# Editing an antibody Fv against a HybE family chaperone

The target is a [NiFe] hydrogenase assembly HybE family chaperone from Halomonas.

Target sequence: MQALTADQYDRLAWLAKAWQREHLVAAKAEPHFNPRLGVDALCFQPWTTDQGHHGLLGALITPVSLSLAWVPDDAERPAQAPGEHLVLALPSGRYPFHAERLGDNMRLWHCPLLDDLSDLESLAHGSRLAQRLMEQVMEGED

Starting Fv, with VH and VL each numbered sequentially: VH: QVQLQESGPGLVAPSQSLSITCTVSGFSLTYKFVNWVRQPPGKGLEWLGMILVSGTARYNSALKSRLSISKDNSKSQVFLKMNSLHTDDTARYYCARETRKGFDYWGQGTTLTVSS VL: DIVLTQSPASLSASVGETVTITCRASGNIYDYLAWYQQKQGKSPQLLVYYTDKLADGVPSRFSGSGSGTQYSLKINSLQPEDFGSYYCQHEYYWPYTFGGGTKLEIK

Predicted structure:
Amino acid sequence: MQALTADQYDRLAWLAKAWQREHLVAAKAEPHFNPRLGVDALCFQPWTTDQGHHGLLGALITPVSLSLAWVPDDAERPAQAPGEHLVLALPSGRYPFHAERLGDNMRLWHCPLLDDLSDLESLAHGSRLAQRLMEQVMEGED
Amino acid sequence: QVQLQESGPGLVAPSQSLSITCTVSGFSLTYKFVNWVRQPPGKGLEWLGMILVSGTARYNSALKSRLSISKDNSKSQVFLKMNSLHTDDTARYYCARETRKGFDYWGQGTTLTVSS
Amino acid sequence: DIVLTQSPASLSASVGETVTITCRASGNIYDYLAWYQQKQGKSPQLLVYYTDKLADGVPSRFSGSGSGTQYSLKINSLQPEDFGSYYCQHEYYWPYTFGGGTKLEIK
Repeated sequence: MQALTADQYDRLAWLAKAWQREHLVAAKAEPHFNPRLGVDALCFQPWTTDQGHHGLLGALITPVSLSLAWVPDDAERPAQAPGEHLVLALPSGRYPFHAERLGDNMRLWHCPLLDDLSDLESLAHGSRLAQRLMEQVMEGED
Repeated sequence: QVQLQESGPGLVAPSQSLSITCTVSGFSLTYKFVNWVRQPPGKGLEWLGMILVSGTARYNSALKSRLSISKDNSKSQVFLKMNSLHTDDTARYYCARETRKGFDYWGQGTTLTVSS
Repeated sequence: DIVLTQSPASLSASVGETVTITCRASGNIYDYLAWYQQKQGKSPQLLVYYTDKLADGVPSRFSGSGSGTQYSLKINSLQPEDFGSYYCQHEYYWPYTFGGGTKLEIK
């Protein structure tokens, strides 16, 4: 796994902040909101889609969900009609990602893995879960 | 070698529930999806649902209210449950492994007959 | 949900002929289209994935093509073991669906 550049880490920090700005208030009202969790972008690595678009693939943990997230490089944004999906063919299977707009500046491509995190005791537990799930997603034999 | 094998009750009365088990070998449910597909006698294939590596399931829209898919990774088993059976649920039920190359290995299937 | 419409529903052909089966999707599926073969009394077997990629062990007389909403499976120089049913299936977005099938029979 290659180390990310400083610019890539900055983009991921911005993603987490953008999610908070757009969704945290509404998330607090959800049945499975876990106040012990924050928003963090974890276990990201470079990944190129079947269509040749370059970006970063990893996990986005929030107080309400754990999702796969793909963030395209700026010049690589796929053309997308409303409601369309982006499929990533990963070692464990095919994952359809749905685009979500985060403010004016960022589009999150995500595929939910878990939607009830109420049993996690801390963000550290969430980070370990995200790491384990990313291993399950990415490390299976083709 | 990759294998999947379905086992179920064979015959069930209408309004009762179905439980079918898919036992896998040669790969780990920790790292691969499993899908469920059925085929009524003399008819085509119908996708029922699947289970992700995370344990979250996705379902056929028309059957969603009656289906439940779960798994036990340590036993190498995937479970399909269906409630409120009708005679139209009579079919051969398959489990299949998914990879980036589609559904590459299928079980032999098990027949469910729903009859009084 | 994406609906897949296969044509024809049945097809008669002789050994050595070339046949084409089509699959139309109700919306763009971005080449995430697979083809399965099912012989009488047997489980389905994967032939083609991602429109045109042959699964392991599949003879080169099978080929897939298409894009957008229109896809085809072509079988060159039919052999006796090719007779059976064929299904397209999309893997673009849940829920997945199959086409209605095409029964290929000996003429």

All structures and changes in binding described here are predictions, not measurements.

## Step 1: VH V53Q and R100Y

VH V53 rests against target Q136 and hydrogen-bonds to it through its own backbone. VH R100 touches target A89, forms a salt bridge with D142 and uses its backbone to bond to R94. The edits make them glutamine and tyrosine.

Predicted target engagement is greatly reduced relative to the running best, here the starting design. The variant cannot be placed reliably on the target, so there are no new contacts to explain the loss. Both edits are dropped.

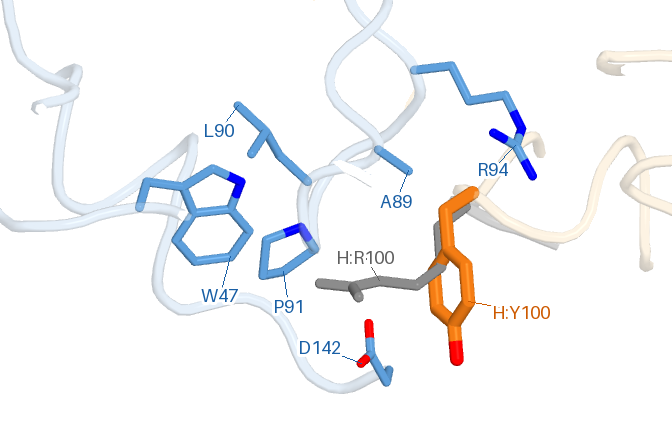
VH R100Y laid onto the earlier pose near target A89, R94 and D142, with the old side chain gray, the new one orange and target residues blue. In every panel, a dashed line is a polar contact in that particular model; some don't hold up in repeat predictions, and the text doesn't count them.

## Step 2: VH S54Y and R100Q, VL Y92R

VH S54, which bonds to the backbone of target L113 and touches L114, becomes tyrosine. VH R100, the partner of target D142, becomes glutamine. VL Y92, which lies against target H85 and V87, becomes arginine.

This variant is predicted to engage the target far less strongly than the running best and is discarded. Its binding geometry is uncertain. Crowding at VH 54 or the altered charges could be responsible, but the edits cannot be separated.

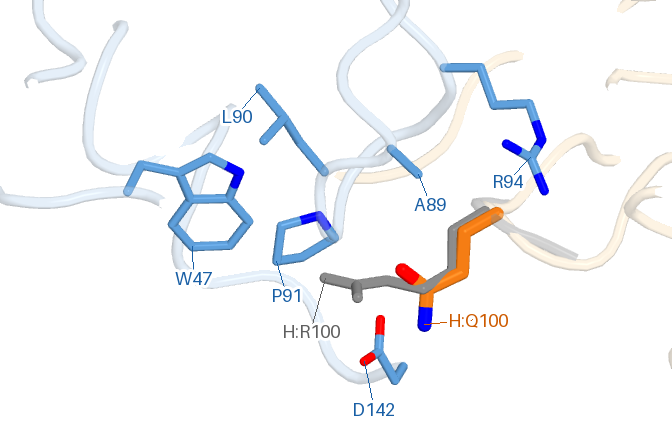
VH R100Q overlaid on the earlier pose, near target A89, R94 and D142.

## Step 3: VH F33Y, VL Y92I

VH F33 sits against target S92, G93 and Y95, and shares a main-chain hydrogen bond with S92. It gains a hydroxyl. VL Y92, which bonds to the backbone of target H85, becomes isoleucine.

Following these edits, the modelled complex is far less stable, and neither is kept. No dependable structure emerges. Isoleucine has no side-chain hydrogen-bonding group, and the added hydroxyl may lack room, but both explanations are conjecture.

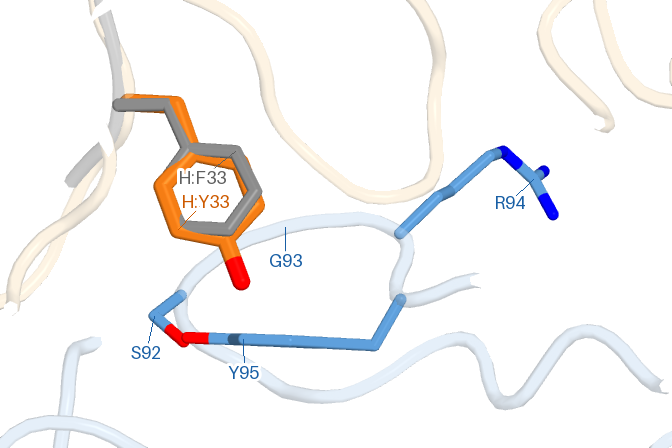
VH F33Y placed on the earlier pose beside target S92, G93 and Y95.

## Step 4: VH E98G and T99S, VL Y96W

VH E98, hydrogen-bonded to the backbone of target R94, becomes glycine. VH T99 only grazes target G93 and R94 and becomes serine. VL Y96, also at the fringe of target R94, becomes tryptophan.

The variant's engagement with the target is predicted to intensify, and all three edits enter the running best. VL W96 meets target P96, while VH G98 and S99 make little contact. VH K32 gains contact with target S92 as VH F33 loses it, and VL Y30 loses a bond to target E84. Smaller side chains may let CDR-H3 settle without burying a carboxylate, though no single edit can be credited.

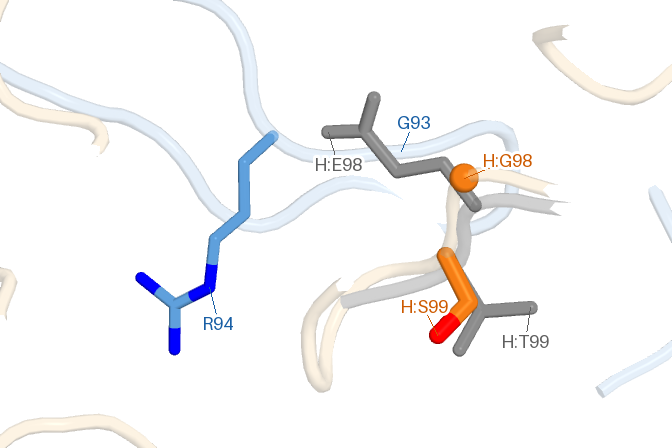
VH E98G and T99S beside target G93 and R94.

## Step 5: VH S54T and R100P, VL Y32R

VH S54, next to target L113 and L114, becomes threonine. VH R100, now touching target A89 and P91 while paired with D142, becomes proline. VL Y32, which bonds to target D50, Q51 and the V87 backbone, becomes arginine.

These edits severely undermine the predicted interaction and are dropped. VH T54 keeps the bond to target L113, but VH P100 cannot pair with D142, and VH K32 loses its bond to P91. VL R32 gains a salt bridge with target D50 yet sits close to R94. That repulsion, or a loop constrained by proline, may outweigh the new bridge.

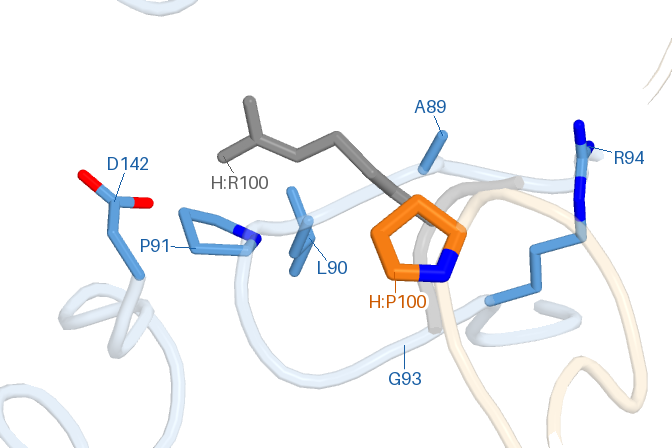
VH R100P with target P91, G93, R94 and D142.

## Step 6: VH L52F and S99G, VL Y32L

VH L52, in marginal contact with target Y95, P112 and L113, becomes phenylalanine. VH S99, which skims target G93 and R94, becomes glycine. VL Y32, bonded to target D50, Q51 and V87, becomes leucine.

This set underperforms the running best in predicted binding and is set aside. VH F52 fits against target Y95, C111 and L113, and VH R100 gains a salt bridge with D50. VL L32 still touches target V87 but makes none of the tyrosine's hydrogen bonds, which may cost more than the new contacts return.

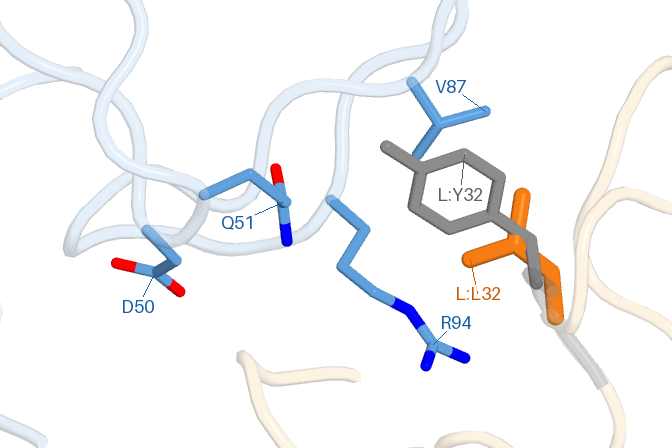
VL Y32L among target D50, Q51, V87 and R94.

## Step 7: VH F33N, VL Y30D

VH F33, whose ring now lies against target G93 and Y95, becomes asparagine. VL Y30, which just reaches target Q51 and G83, becomes aspartate.

Predicted target engagement improves relative to the running best, and both edits are carried forward. VH N33 restores the main-chain bond with target S92 and adds side-chain bonds to the S92 backbone and Y95. VH V53 also reaches target V137, while VL D30 stays peripheral. A small amide suits exposed backbone, so VH N33 is the likelier contributor, although it is not tested alone.

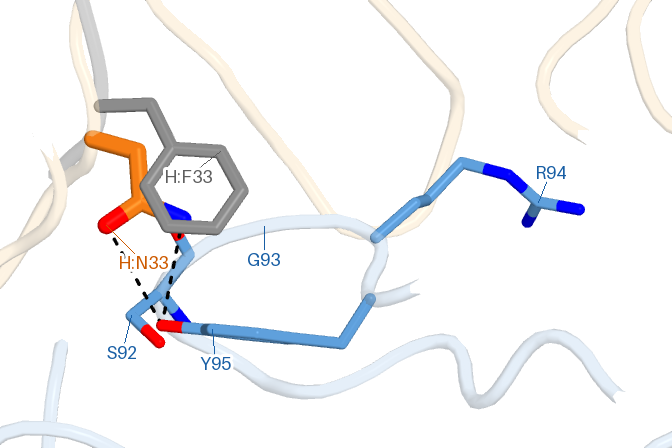
VH F33N beside target S92, G93 and Y95.

## Step 8: VH T30R and G98F

VH T30 leans on target Q136 and bonds to it through its own backbone. VH G98 scarcely meets target S92 and G93. They become arginine and phenylalanine.

The variant is expected to engage the target less strongly than the running best, which stays unchanged. VH R30 keeps the backbone bond but loses the close fit to target Q136, and VH F98 presses against target R94. The lost fit, or bulk that disturbs CDR-H3, could explain the decline.

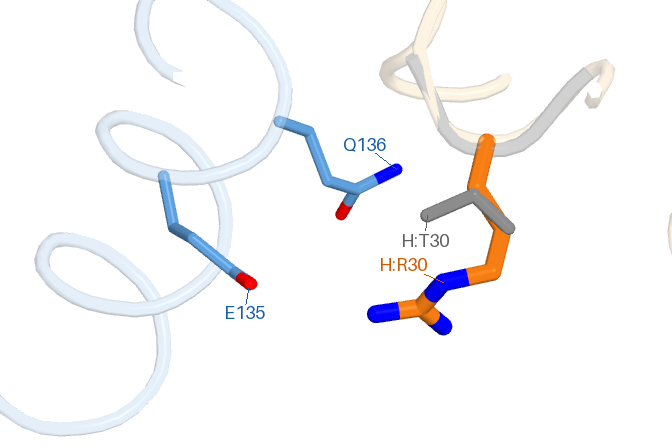
VH T30R near target E135 and Q136.

## Step 9: VH R100V, VL Y49F and Y93N

VH R100, which contacts target A89, P91, R94 and D142, becomes valine. Framework residue VL Y49, at the edge of target R94, becomes phenylalanine. VL Y93, against target H85, becomes asparagine.

Following these edits, the modelled complex is about equally stable, and the running best stands. VH V100 nestles against target A89 and L90 and keeps its backbone bond to R94, while the VL contacts persist. The D142 salt bridge from this position thus appears dispensable here, perhaps because nonpolar contact compensates.

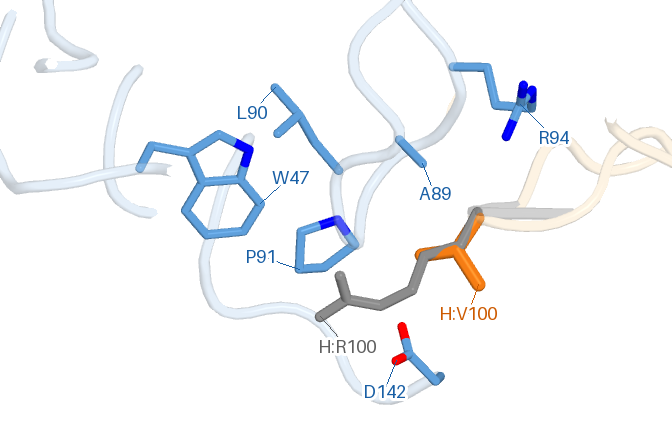
VH R100V with target A89, L90, R94 and D142.

## Step 10: VH G98A, S99N and R100L

VH G98 lightly contacts target S92 and G93, and VH S99 brushes L90, G93 and R94. VH R100 bonds to target A89, R94 and D142. They become alanine, asparagine and leucine.

The variant's predicted engagement fades sharply, and the edits are discarded. No trustworthy arrangement is found, so contacts cannot explain why. Since valine is tolerated at VH 100, lost charge alone seems insufficient. Leucine's shape or the larger neighbours may distort the loop.

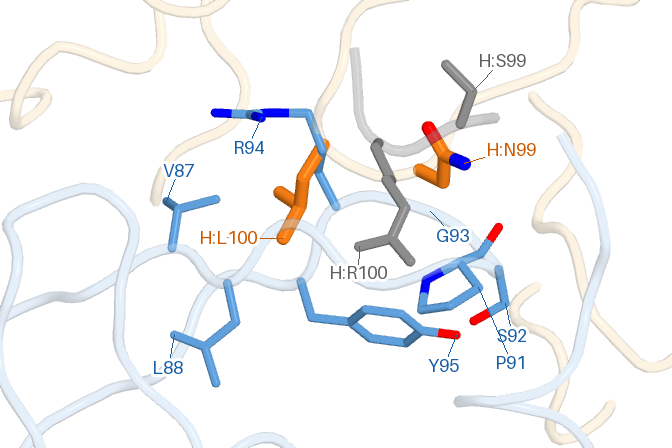
VH R100L and S99N superimposed on the earlier pose, near target P91, G93 and R94.

## Step 11: VH Y31V, VL D30F

VH Y31 spreads over target E135, Q136, E139 and G140 and becomes valine. VL D30, loosely adjacent to target Q51, G83 and H85, becomes phenylalanine.

The predicted interaction is essentially undisturbed, and the edits are not adopted. VH V31 retains target Q136 and G140, VH T30 loses its close fit to Q136, and VL F30 settles against G83. Either these positions are permissive or the gain offsets the losses.

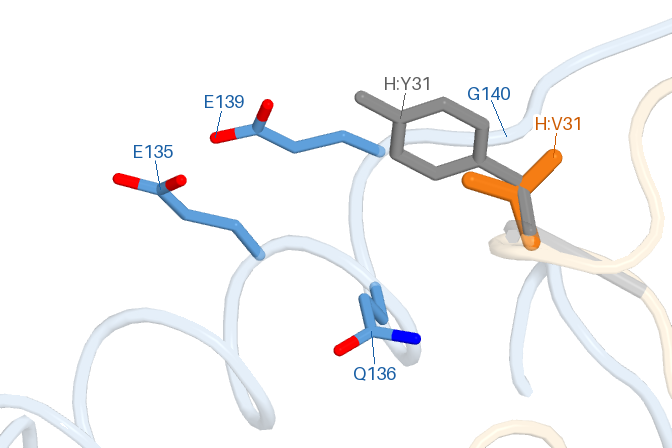
VH Y31V against target E135, Q136, E139 and G140.

## Step 12: VH K32R and V53L

VH K32 bonds to the backbones of target P91 and E141, touches S92 and pairs with D142. VH V53 contacts target Q136 and V137. They become arginine and leucine.

This pair roughly matches the running best in predicted binding and is not kept. VH R32 holds target P91 and S92 but gives up the bonds to E141 and D142. VH L53 keeps both neighbours without its backbone bond, and VH T30 and N33 each lose a bond too. New nonpolar contacts, such as VH L52 with target L113, may compensate.

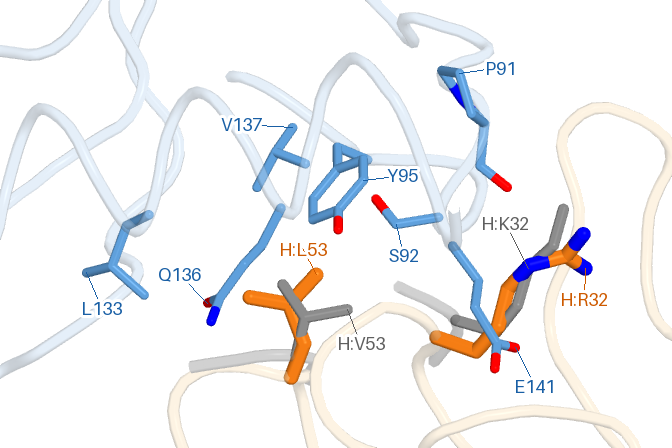
VH V53L and K32R with target P91, S92, Q136, V137 and E141.

## Step 13: VL Y49W and W96Y

VL Y49, in slight contact with target R94, becomes tryptophan. VL W96, now only skirting target R94 and P96, returns to tyrosine.

Predicted target engagement is comparable to that of the running best, which is retained. VL W49 remains peripheral. VL Y96 bonds to the backbone of target R94, while VL E91 loses its salt bridge to that residue, possibly an even trade. Tryptophan at VL 96 therefore seems nonessential in this setting.

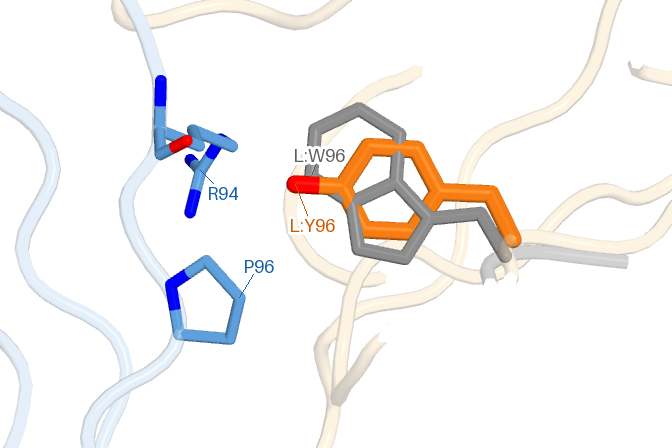
VL W96Y beside target R94 and P96.

## Step 14: VH F103M, VL Y93K

VH F103, which has no consistent target contact, becomes methionine. VL Y93, lying against target H85, becomes lysine.

The variant is predicted to engage the target about as strongly as the running best and does not replace it. VH M103 likewise makes no lasting contact, and VL K93 still meets target H85. As with asparagine earlier, this contact apparently needs no aromatic ring.

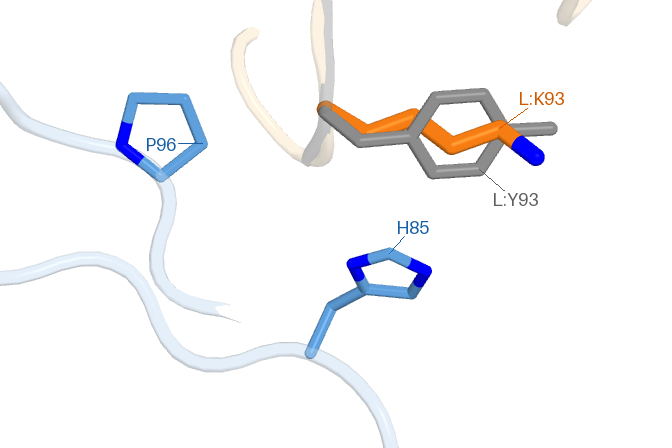
VL Y93K near target H85 and P96.

## The final design and what the target favors

The overall best is the design from step 7, carrying VH F33N, E98G and T99S with VL Y30D and Y96W. Its predicted binding is far better than that of the starting design, and its interface is modelled with confidence.

Final sequence: VH: QVQLQESGPGLVAPSQSLSITCTVSGFSLTYKNVNWVRQPPGKGLEWLGMILVSGTARYNSALKSRLSISKDNSKSQVFLKMNSLHTDDTARYYCARGSRKGFDYWGQGTTLTVSS VL: DIVLTQSPASLSASVGETVTITCRASGNIDDYLAWYQQKQGKSPQLLVYYTDKLADGVPSRFSGSGSGTQYSLKINSLQPEDFGSYYCQHEYYWPWTFGGGTKLEIK

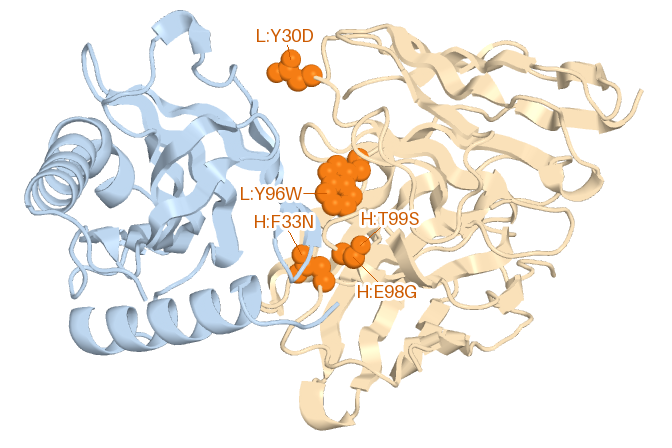
The whole final complex, with the target pale blue, the binder pale orange and side chains that differ from the start as orange spheres.

The predictions favor a binder that hydrogen-bonds to the target's exposed backbone. A small amide at VH 33 serves target S92 and the nearby Y95 side chain, and a basic residue at VH 32 reaches P91. Tyrosine at VL 32 bonds to target V87, while the hydroxyls of VH S54 and T56 and the arginine at VH 58 address L113 and P112. Around this network, aliphatic VH 53 meets target Q136 and V137, VL W94 covers P96 and C111, and acidic VL E91 pairs with R94.

In CDR-H3, the predictions favor small residues at VH 98 and 99, with arginine or valine at VH 100 keeping a backbone bond to target R94. VH 31 and VL 30, 49 and 93 appear tolerant. The changes to avoid, each seen only alongside other edits, are added bulk at VH 98, tyrosine at VH 33 or 54, proline, leucine, glutamine or tyrosine at VH 100, and replacement of the tyrosines at VL 32 and 92.